Interviewer: The target is Microcin J25-processing protein McjB C-terminal domain-containing protein, from Chamaesiphon.

Target sequence: MSIALESFVKDLEQFADTFDRLYNRDELKYRSSQRLILDTGIIFRHKVDSPLSGTRGECYKNCFQILSRAFNSNLYYCEGFATHEGLGLIIAHAWLVNDRGEVIDPTWRDPQSFVNPIYFGVVFDWEFVMAAAAKTEVYGVLDNDRATEYEFKRLGLPSNALHPKFHTIQQDSGTT

Starting minibinder: MLTRDEQREVFLDFLKRLRGKRAPVLEKRPKARRLFDRFMKELKDFDVDDVEDLLSRINALNHLIDDDDDDDDF

Predicted complex (target, then binder):
């Protein structure tokens, strides 16, 4: 693991540890989105140019609208935490991945965003993303705790939220 | 179980560490640094009983740097 990746994961863990201590009586499966991503997420480090661009600061909307218009494009909706060398901070973010696991980010398109990029997040089933947006009337699955009554922090992500192409779903752990 | 004063102290210590970790990046971006310092001051006075609102403000802070991302401070 590279020094940049080790530092990225360590920062997420320190954030998560703080909130784990803060919420010591709550019956939450995850006390922070950082803990949820550390437990459930996938790391992507290969990034390619985005043929489409979106509005700066609107990453959730940008990715949602692109997929809504290009449903059969073999692109997959992701949310989690990301950084790159030009930024130097970890940001809650949304992006797309293709069939090869390559990141396509319509929001961060500047040349510096390709220097040592790290994306750590969940690849969502698209039907789940559309249902979440319809229910909450906002973009972004993980960032809407109040609108979802903290469902994902209370219970974790349901298996139908995870895109099976990228996530291994436990299928036989209780049968043997 | 943490008392209310202990929760406030844990959260304030977390904010200090967060500011420290971001200081090298903010040193290069004085506009973003001023906005971040103002935001951190606002959070120190906030009621820690509403942790949901504090999480929302921390998420907003994480997005603030995304908007101040080039050399056109002018």
């Amino acid at each position: 693991m590279s020094i940049a990746l080790e530092s990225f994961v360590k920062d997420l863990e320190q954030f998560a540890d703080t909130f784990d201590r803060l919420y010591n009586r709550d019956e939450l499966k995850y006390r922070s989105s950082q803990r949820l991503i550390l437990d459930t997420g996938i790391i992507f480090r290969h990034k390619v140019d985005s043929p489409l661009s979106g509005t700066r600061g609107e990453c959730y909307k940008n990715c949602f609208q692109i997929l809504s218009r290009a449903f059969n494009s073999n692109l997959y909706y992701c949310e989690g935490f990301a950084t790159h060398e030009g930024l130097g901070l970890i940001i809650a973010h949304a992006w797309l991945v293709n069939d090869r696991g390559e990141v396509i980010d319509p929001t961060w398109r500047d040349p510096q965003s390709f220097v040592n990029p790290i994306y750590f997040g969940v690849v969502f089933d698209w039907e789940f993303v559309m249902a979440a947006a319809a229910k909450t009337e906002v973009y972004g699955v993980l960032d809407n705790d109040r609108a979802t009554e903290y469902e994902f922090k209370r219970l974790g992500l349901p298996s139908n939220a995870l895109h099976p192409k990228f996530h291994t779903i436990q299928q036989d752990s209780g049968t043997t | 179980m943490l008392t209310r004063d202990e929760q406030r102290e844990v959260f304030l210590d977390f904010l200090k560490r967060l500011r420290g970790k971001r200081a090298p990046v903010l040193e290069k971006r004085p506009k973003a640094r001023r906005l971040f310092d103002r935001f951190m001051k606002e959070l120190k006075d906030f009621d820690v009983d509403d942790v949901e609102d504090l999480l929302s403000r921390i998420n907003a802070l994480n997005h603030l740097i995304d908007d101040d991302d080039d050399d056109d401070d002018f």

Designer: Every structure and every effect on binding here is a computational prediction, not a measurement.

Interviewer: If the binder's Asp69 goes to Ala, is the complex more or less stable?

Designer: About equally stable, as predicted. This loop aspartate forms a salt bridge with target Arg56, while alanine makes no lasting contact. The bridge seems dispensable, and the starting design remains the running best.

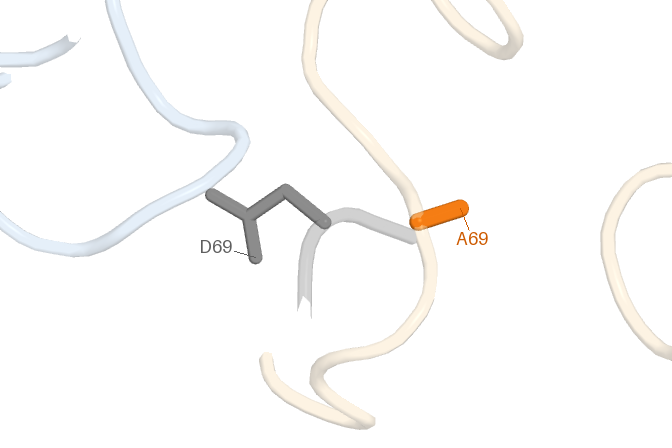
Asp69 to Ala, old binder overlaid on the new pose, with no target residue near enough to draw; close-ups show old side chains gray, new ones orange and target residues blue. Throughout, dashed lines are the polar contacts of just the one model drawn; the text counts only contacts that most of the models share.

Interviewer: Does Asn62 to Ala weaken the association?

Designer: Yes, it is predicted to. Asn62, in the binder's third helix, only grazes target Ile90, Ile91 and Ala92, yet the alanine variant cannot be placed reliably. Such light contacts hardly explain the loss.

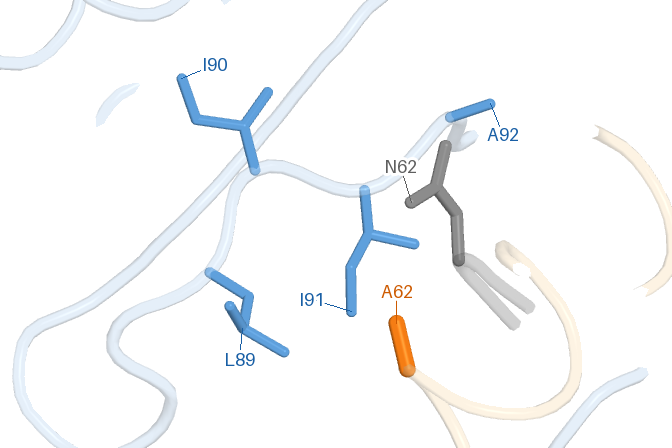
Asn62 to Ala beside target Leu89, Ile90, Ile91 and Ala92.

Interviewer: Would Phe14 to Asn be an upgrade?

Designer: No, a predicted downgrade. Phe14, in the first helix, rests against target Phe15, Thr18 and Phe19. Asparagine leaves the binding position uncertain, probably because a small polar group covers this greasy patch poorly.

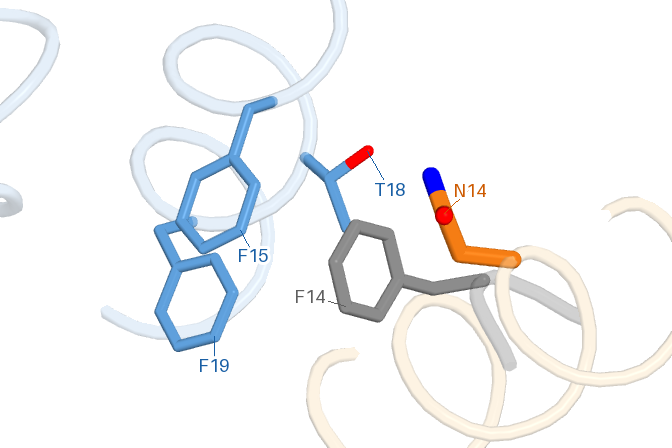
Phe14 to Asn, overlaid on the earlier pose, with target Phe15, Thr18 and Phe19.

Interviewer: Are Lys21 to Leu and Glu52 to Trp together likely to hurt?

Designer: Yes, they likely do. In the first helix, Lys21 forms a salt bridge with target Asp11; in the third, Glu52 lies against target Tyr150. Both charges disappear and no dependable arrangement emerges, but either mutation could be responsible.

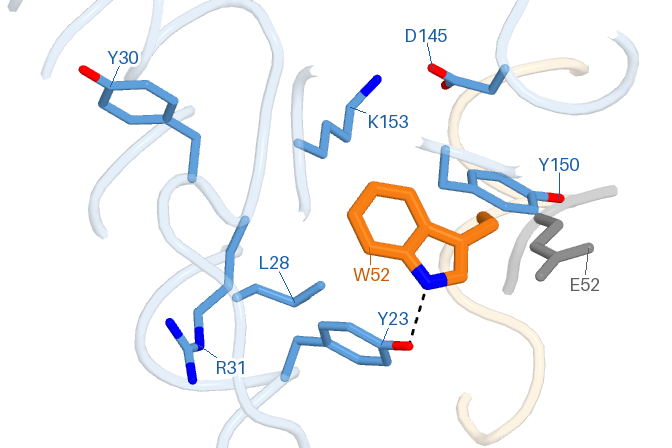
Glu52 to Trp amid target residues including Tyr23, Tyr150 and Lys153.

Interviewer: Is Lys21 to Ala alone worse than the running best?

Designer: Yes, it is predicted worse. Alanine cannot pair with target Asp11, and the variant finds no convincing fit. That suggests the salt bridge helps anchor the first helix.

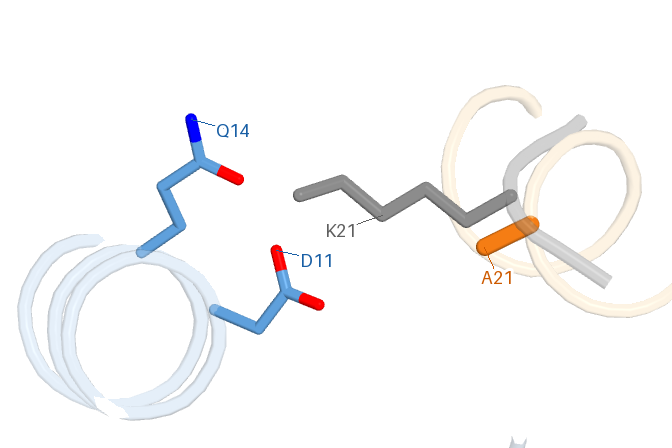
Lys21 to Ala near target Asp11 and Gln14.

Interviewer: With Gln7 to Tyr and Lys21 to Val, is the complex more or less stable?

Designer: Less stable, by prediction, with its geometry unresolved. Gln7, in the first helix, just brushes target Leu22. Valine again removes the charge facing target Asp11, which could suffice, so tyrosine's effect is unknown.

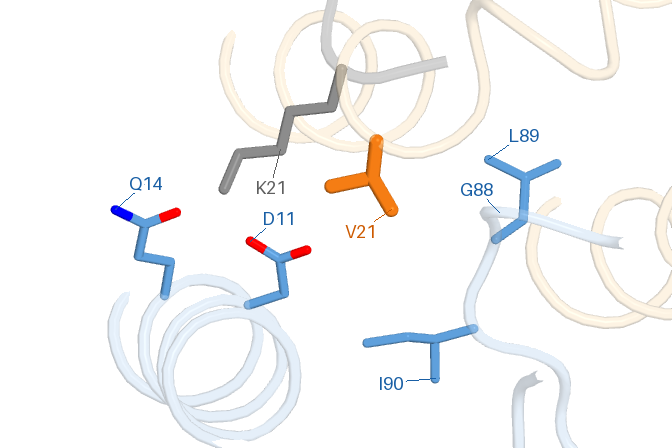
Lys21 to Val, overlaid on the earlier pose, with target residues including Asp11 and Gln14.

Interviewer: Does Phe14 to Met destabilize the association?

Designer: Yes, in the prediction, and no trustworthy placement appears. Methionine is hydrophobic but flexible, so target Phe15, Thr18 and Phe19 may need the broad, rigid face of a ring.

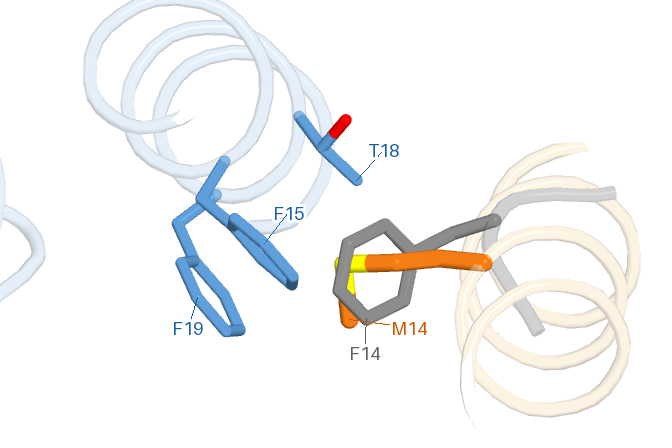
Phe14 to Met with target Phe15, Thr18 and Phe19.

Interviewer: Suppose we swap Phe14 to Arg and Asp53 to Gln. An upgrade?

Designer: No, a computed downgrade, again without a clear binding position. Arginine brings charge to the aromatic patch, while Asp53, in the third helix, has only marginal contact with target Arg146 to lose. Earlier rounds implicate the missing ring, though this pair cannot establish that.

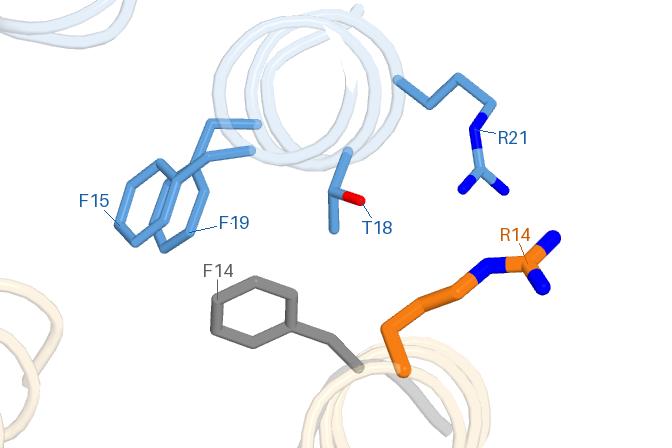
Phe14 to Arg, overlaid on the earlier pose, with target Phe15, Thr18, Phe19 and Arg21.

Interviewer: Is Val51 to Ile likely to hurt?

Designer: No, it should help. In the third helix, valine touches target Tyr23; isoleucine also reaches target Phe19 and Leu22, apparently filling a hydrophobic corner better. Binder Val10 additionally meets target Arg21. Ile51 joins the running best.

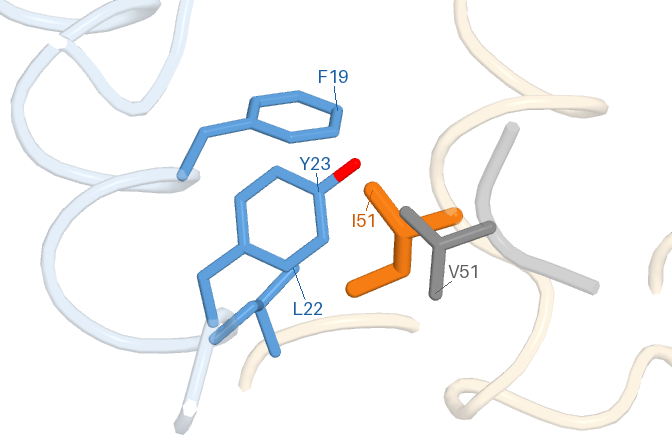
Val51 to Ile with target Phe19, Leu22 and Tyr23.

Interviewer: Is Ile51 to Ala worse than the running best?

Designer: Yes, predicted worse. Alanine touches target Tyr23 and hydrogen-bonds to it through the backbone, but loses Phe19 and Leu22, presumably being too short. Binder Glu52 also loses its hydrogen bond to that tyrosine.

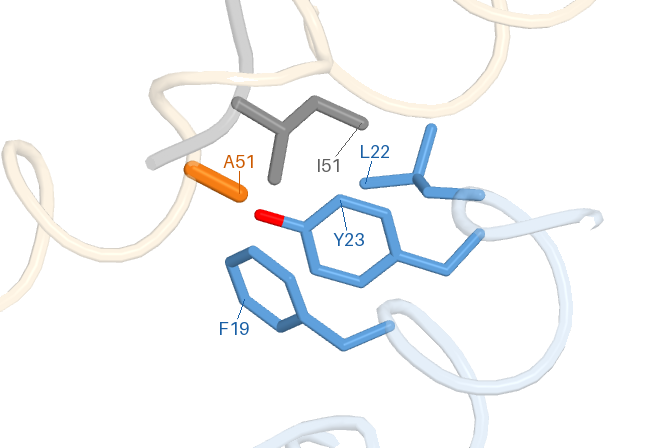
Ile51 to Ala with target Phe19, Leu22 and Tyr23.

Interviewer: With Ile51 to Tyr and Leu54 to Trp, is the complex more or less stable?

Designer: Less stable, as modelled. Tyrosine keeps target Phe19 and Tyr23 but misses Leu22. One helical turn along, tryptophan gives up leucine's contact with target Phe19, and binder Glu52 again loses its hydrogen bond. Either ring may be too bulky.

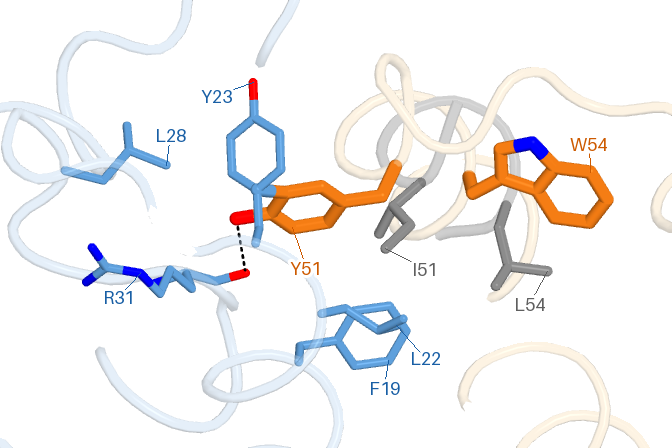
Ile51 to Tyr and Leu54 to Trp near target residues including Phe19, Leu22 and Tyr23.

Interviewer: Does Arg22 to Tyr weaken the association?

Designer: No, the predicted association becomes more stable. Both side chains lean from the first helix onto target Leu89, but an uncharged ring plausibly suits leucine better. Tyr22 is carried forward.

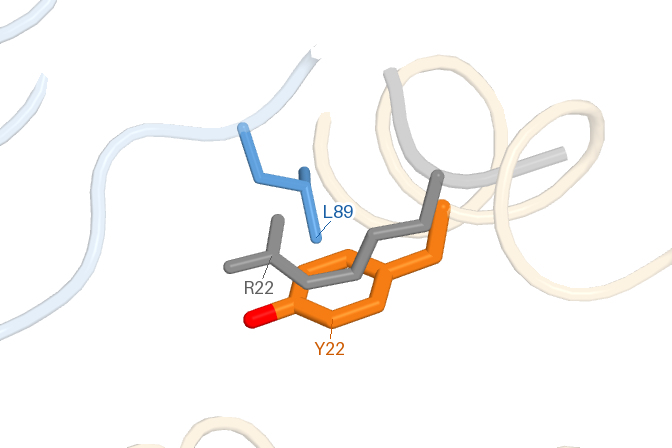
Arg22 to Tyr beside target Leu89.

Interviewer: Would Asp70 to Phe be an upgrade?

Designer: No, the prediction is a wash. This tail aspartate skims target Arg56, and phenylalanine finds no stable partner. Binder Ile65 loses touch with target Leu89, at no evident cost. Asp70 stays.

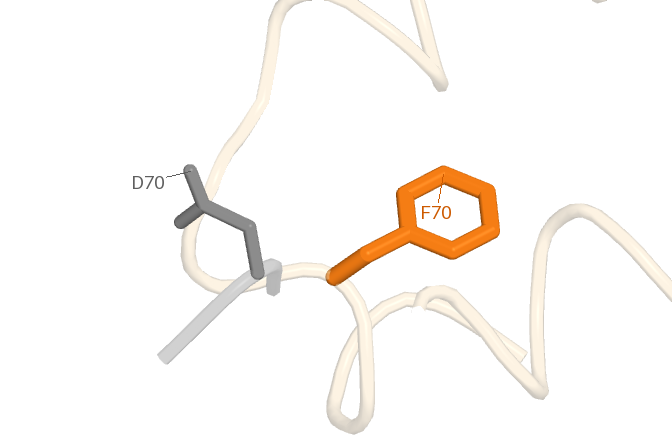
Asp70 to Phe, old binder overlaid on the new pose, with no target residue near enough to draw.

Interviewer: Is Asp53 to Ser likely to hurt?

Designer: No, binding probably stays the same. Neither residue holds onto the target here. Elsewhere, binder Asp67 gains contact with target Arg56, while binder Ile58 leaves target Phe15 and binder Asn59 loses its hydrogen bond to target Asp143. Asp53 stays.

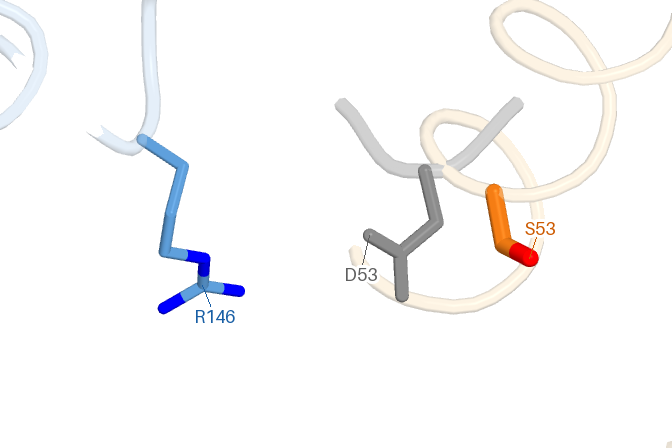
Asp53 to Ser near target Arg146.

Interviewer: Is the variant with Asn62 to Leu and Asp66 to His worse than the running best?

Designer: No, it is predicted far better, and both third-helix mutations are kept. Asn62 touches target Ile91; leucine adds Leu89, a natural hydrophobic partner. Asp66 hydrogen-bonds to target Trp108 and, through its backbone, to Arg56. Histidine trades those bonds for one to target His84 and nestles among His84, Leu87 and Trp108, where a polar ring seems well suited.

The binder also shifts. Its Leu2 moves from target Arg21 to Leu22, its Phe11 takes over target Phe19 from Ile51, and its Leu18 takes over target Phe15 from Leu55. Neither mutation can be credited alone.

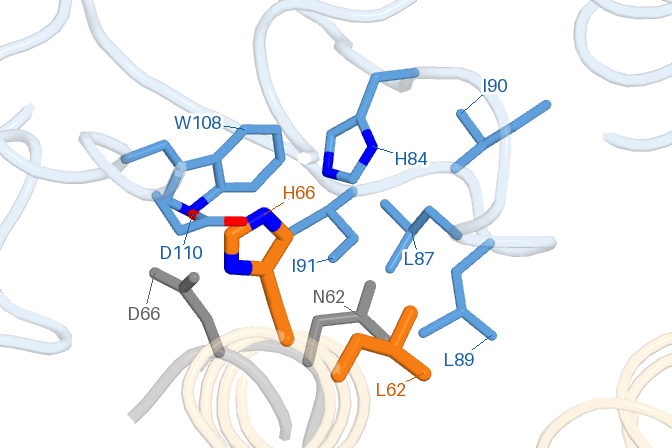
Asn62 to Leu and Asp66 to His with target residues including His84, Leu87, Leu89, Ile91 and Trp108.

Interviewer: With Asp70 to Thr, is the complex more or less stable?

Designer: About equally stable, by prediction. Neither side chain engages the target, so this tail position seems to matter little. The running best is unchanged.

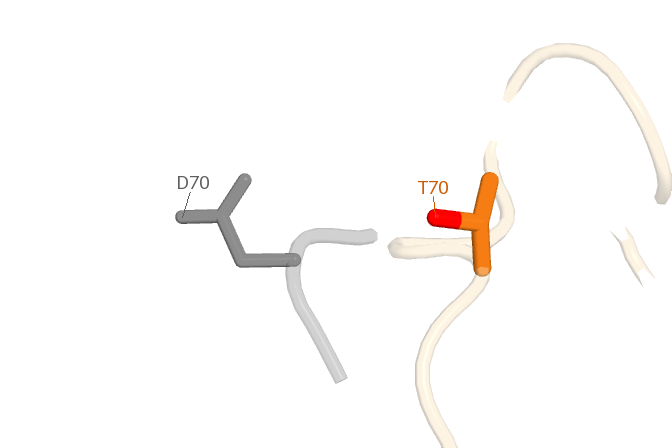
Asp70 to Thr, old binder overlaid on the new pose, with no target residue near enough to draw.

Interviewer: Do Ile51 to Ala and Glu52 to Ala together weaken the association?

Designer: Yes, the predicted loss is large. Position 51 lets go of target Leu22. Position 52 still touches target Tyr150 but loses its hydrogen bond to Tyr23 and salt bridge with Lys153, which escaping the like charge of Asp145 apparently cannot offset. Binder Leu2 also leaves target Leu22, and binder Asp49 loses its backbone hydrogen bond to target Arg146.

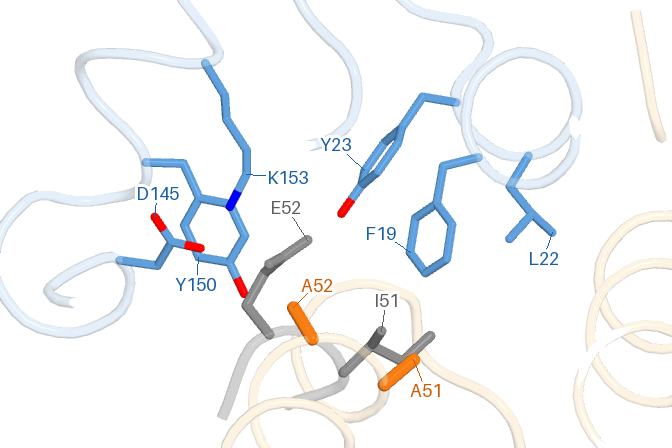
Ile51 to Ala and Glu52 to Ala with target residues including Leu22, Tyr23, Tyr150 and Lys153.

Interviewer: Suppose we swap Ile51 to Ala and Asp73 to Ile. An upgrade?

Designer: No, a predicted wash, so neither is kept. Tail position 73 stays clear of the target either way. Ala51 again loses target Leu22, but binder Phe46 meets it instead, binder Val48 reaches target Tyr23, and binder Leu2's backbone bonds to target Asn24. These may compensate, even as binder Leu18 and Asp50 lose target Phe15 and Arg146, respectively. Ile51 seems less important in the shifted arrangement, pointing to Glu52, alone or in combination, for the previous round's loss.

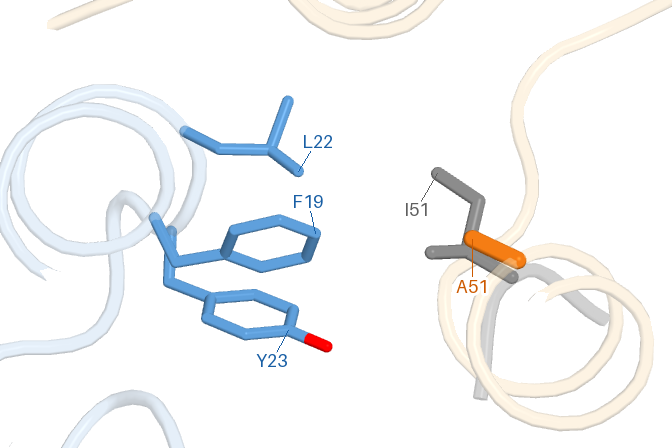
Ile51 to Ala with target Phe19, Leu22 and Tyr23.

Interviewer: Which design is best overall?

Designer: The one with Arg22 to Tyr, Val51 to Ile, Asn62 to Leu and Asp66 to His. It is predicted to bind far better than the start, with a confidently modelled interface.

Final sequence: MLTRDEQREVFLDFLKRLRGKYAPVLEKRPKARRLFDRFMKELKDFDVDDIEDLLSRINALLHLIHDDDDDDDF

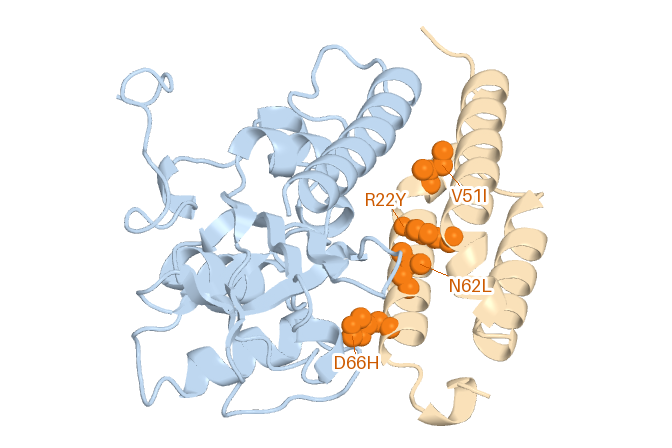
The final complex, target pale blue and binder pale orange, with side chains that differ from the start as orange spheres.

Interviewer: What does this target want from a binder?

Designer: The predictions favor hydrophobic cover for two regions. Against the target helix bearing Phe15, Phe19 and Leu22, the binder benefits from an aromatic ring at 14 and, less strictly, a medium branched side chain at 51. Around target His84, Leu89, Ile91 and Trp108, they favor tyrosine at binder position 22, which ends up also hydrogen-bonding to target Ile90's backbone, and leucine at 62 together with histidine at 66.

They also favor matched charges: binder Lys21 facing target Asp11, and probably binder Glu52 facing target Lys153 and Tyr23. They argue against removing those charges, replacing Phe14 with polar or flexible residues, shrinking position 62 to alanine, or putting large rings at both 51 and 54. The mutations tried in the acidic tail offer no predicted gain.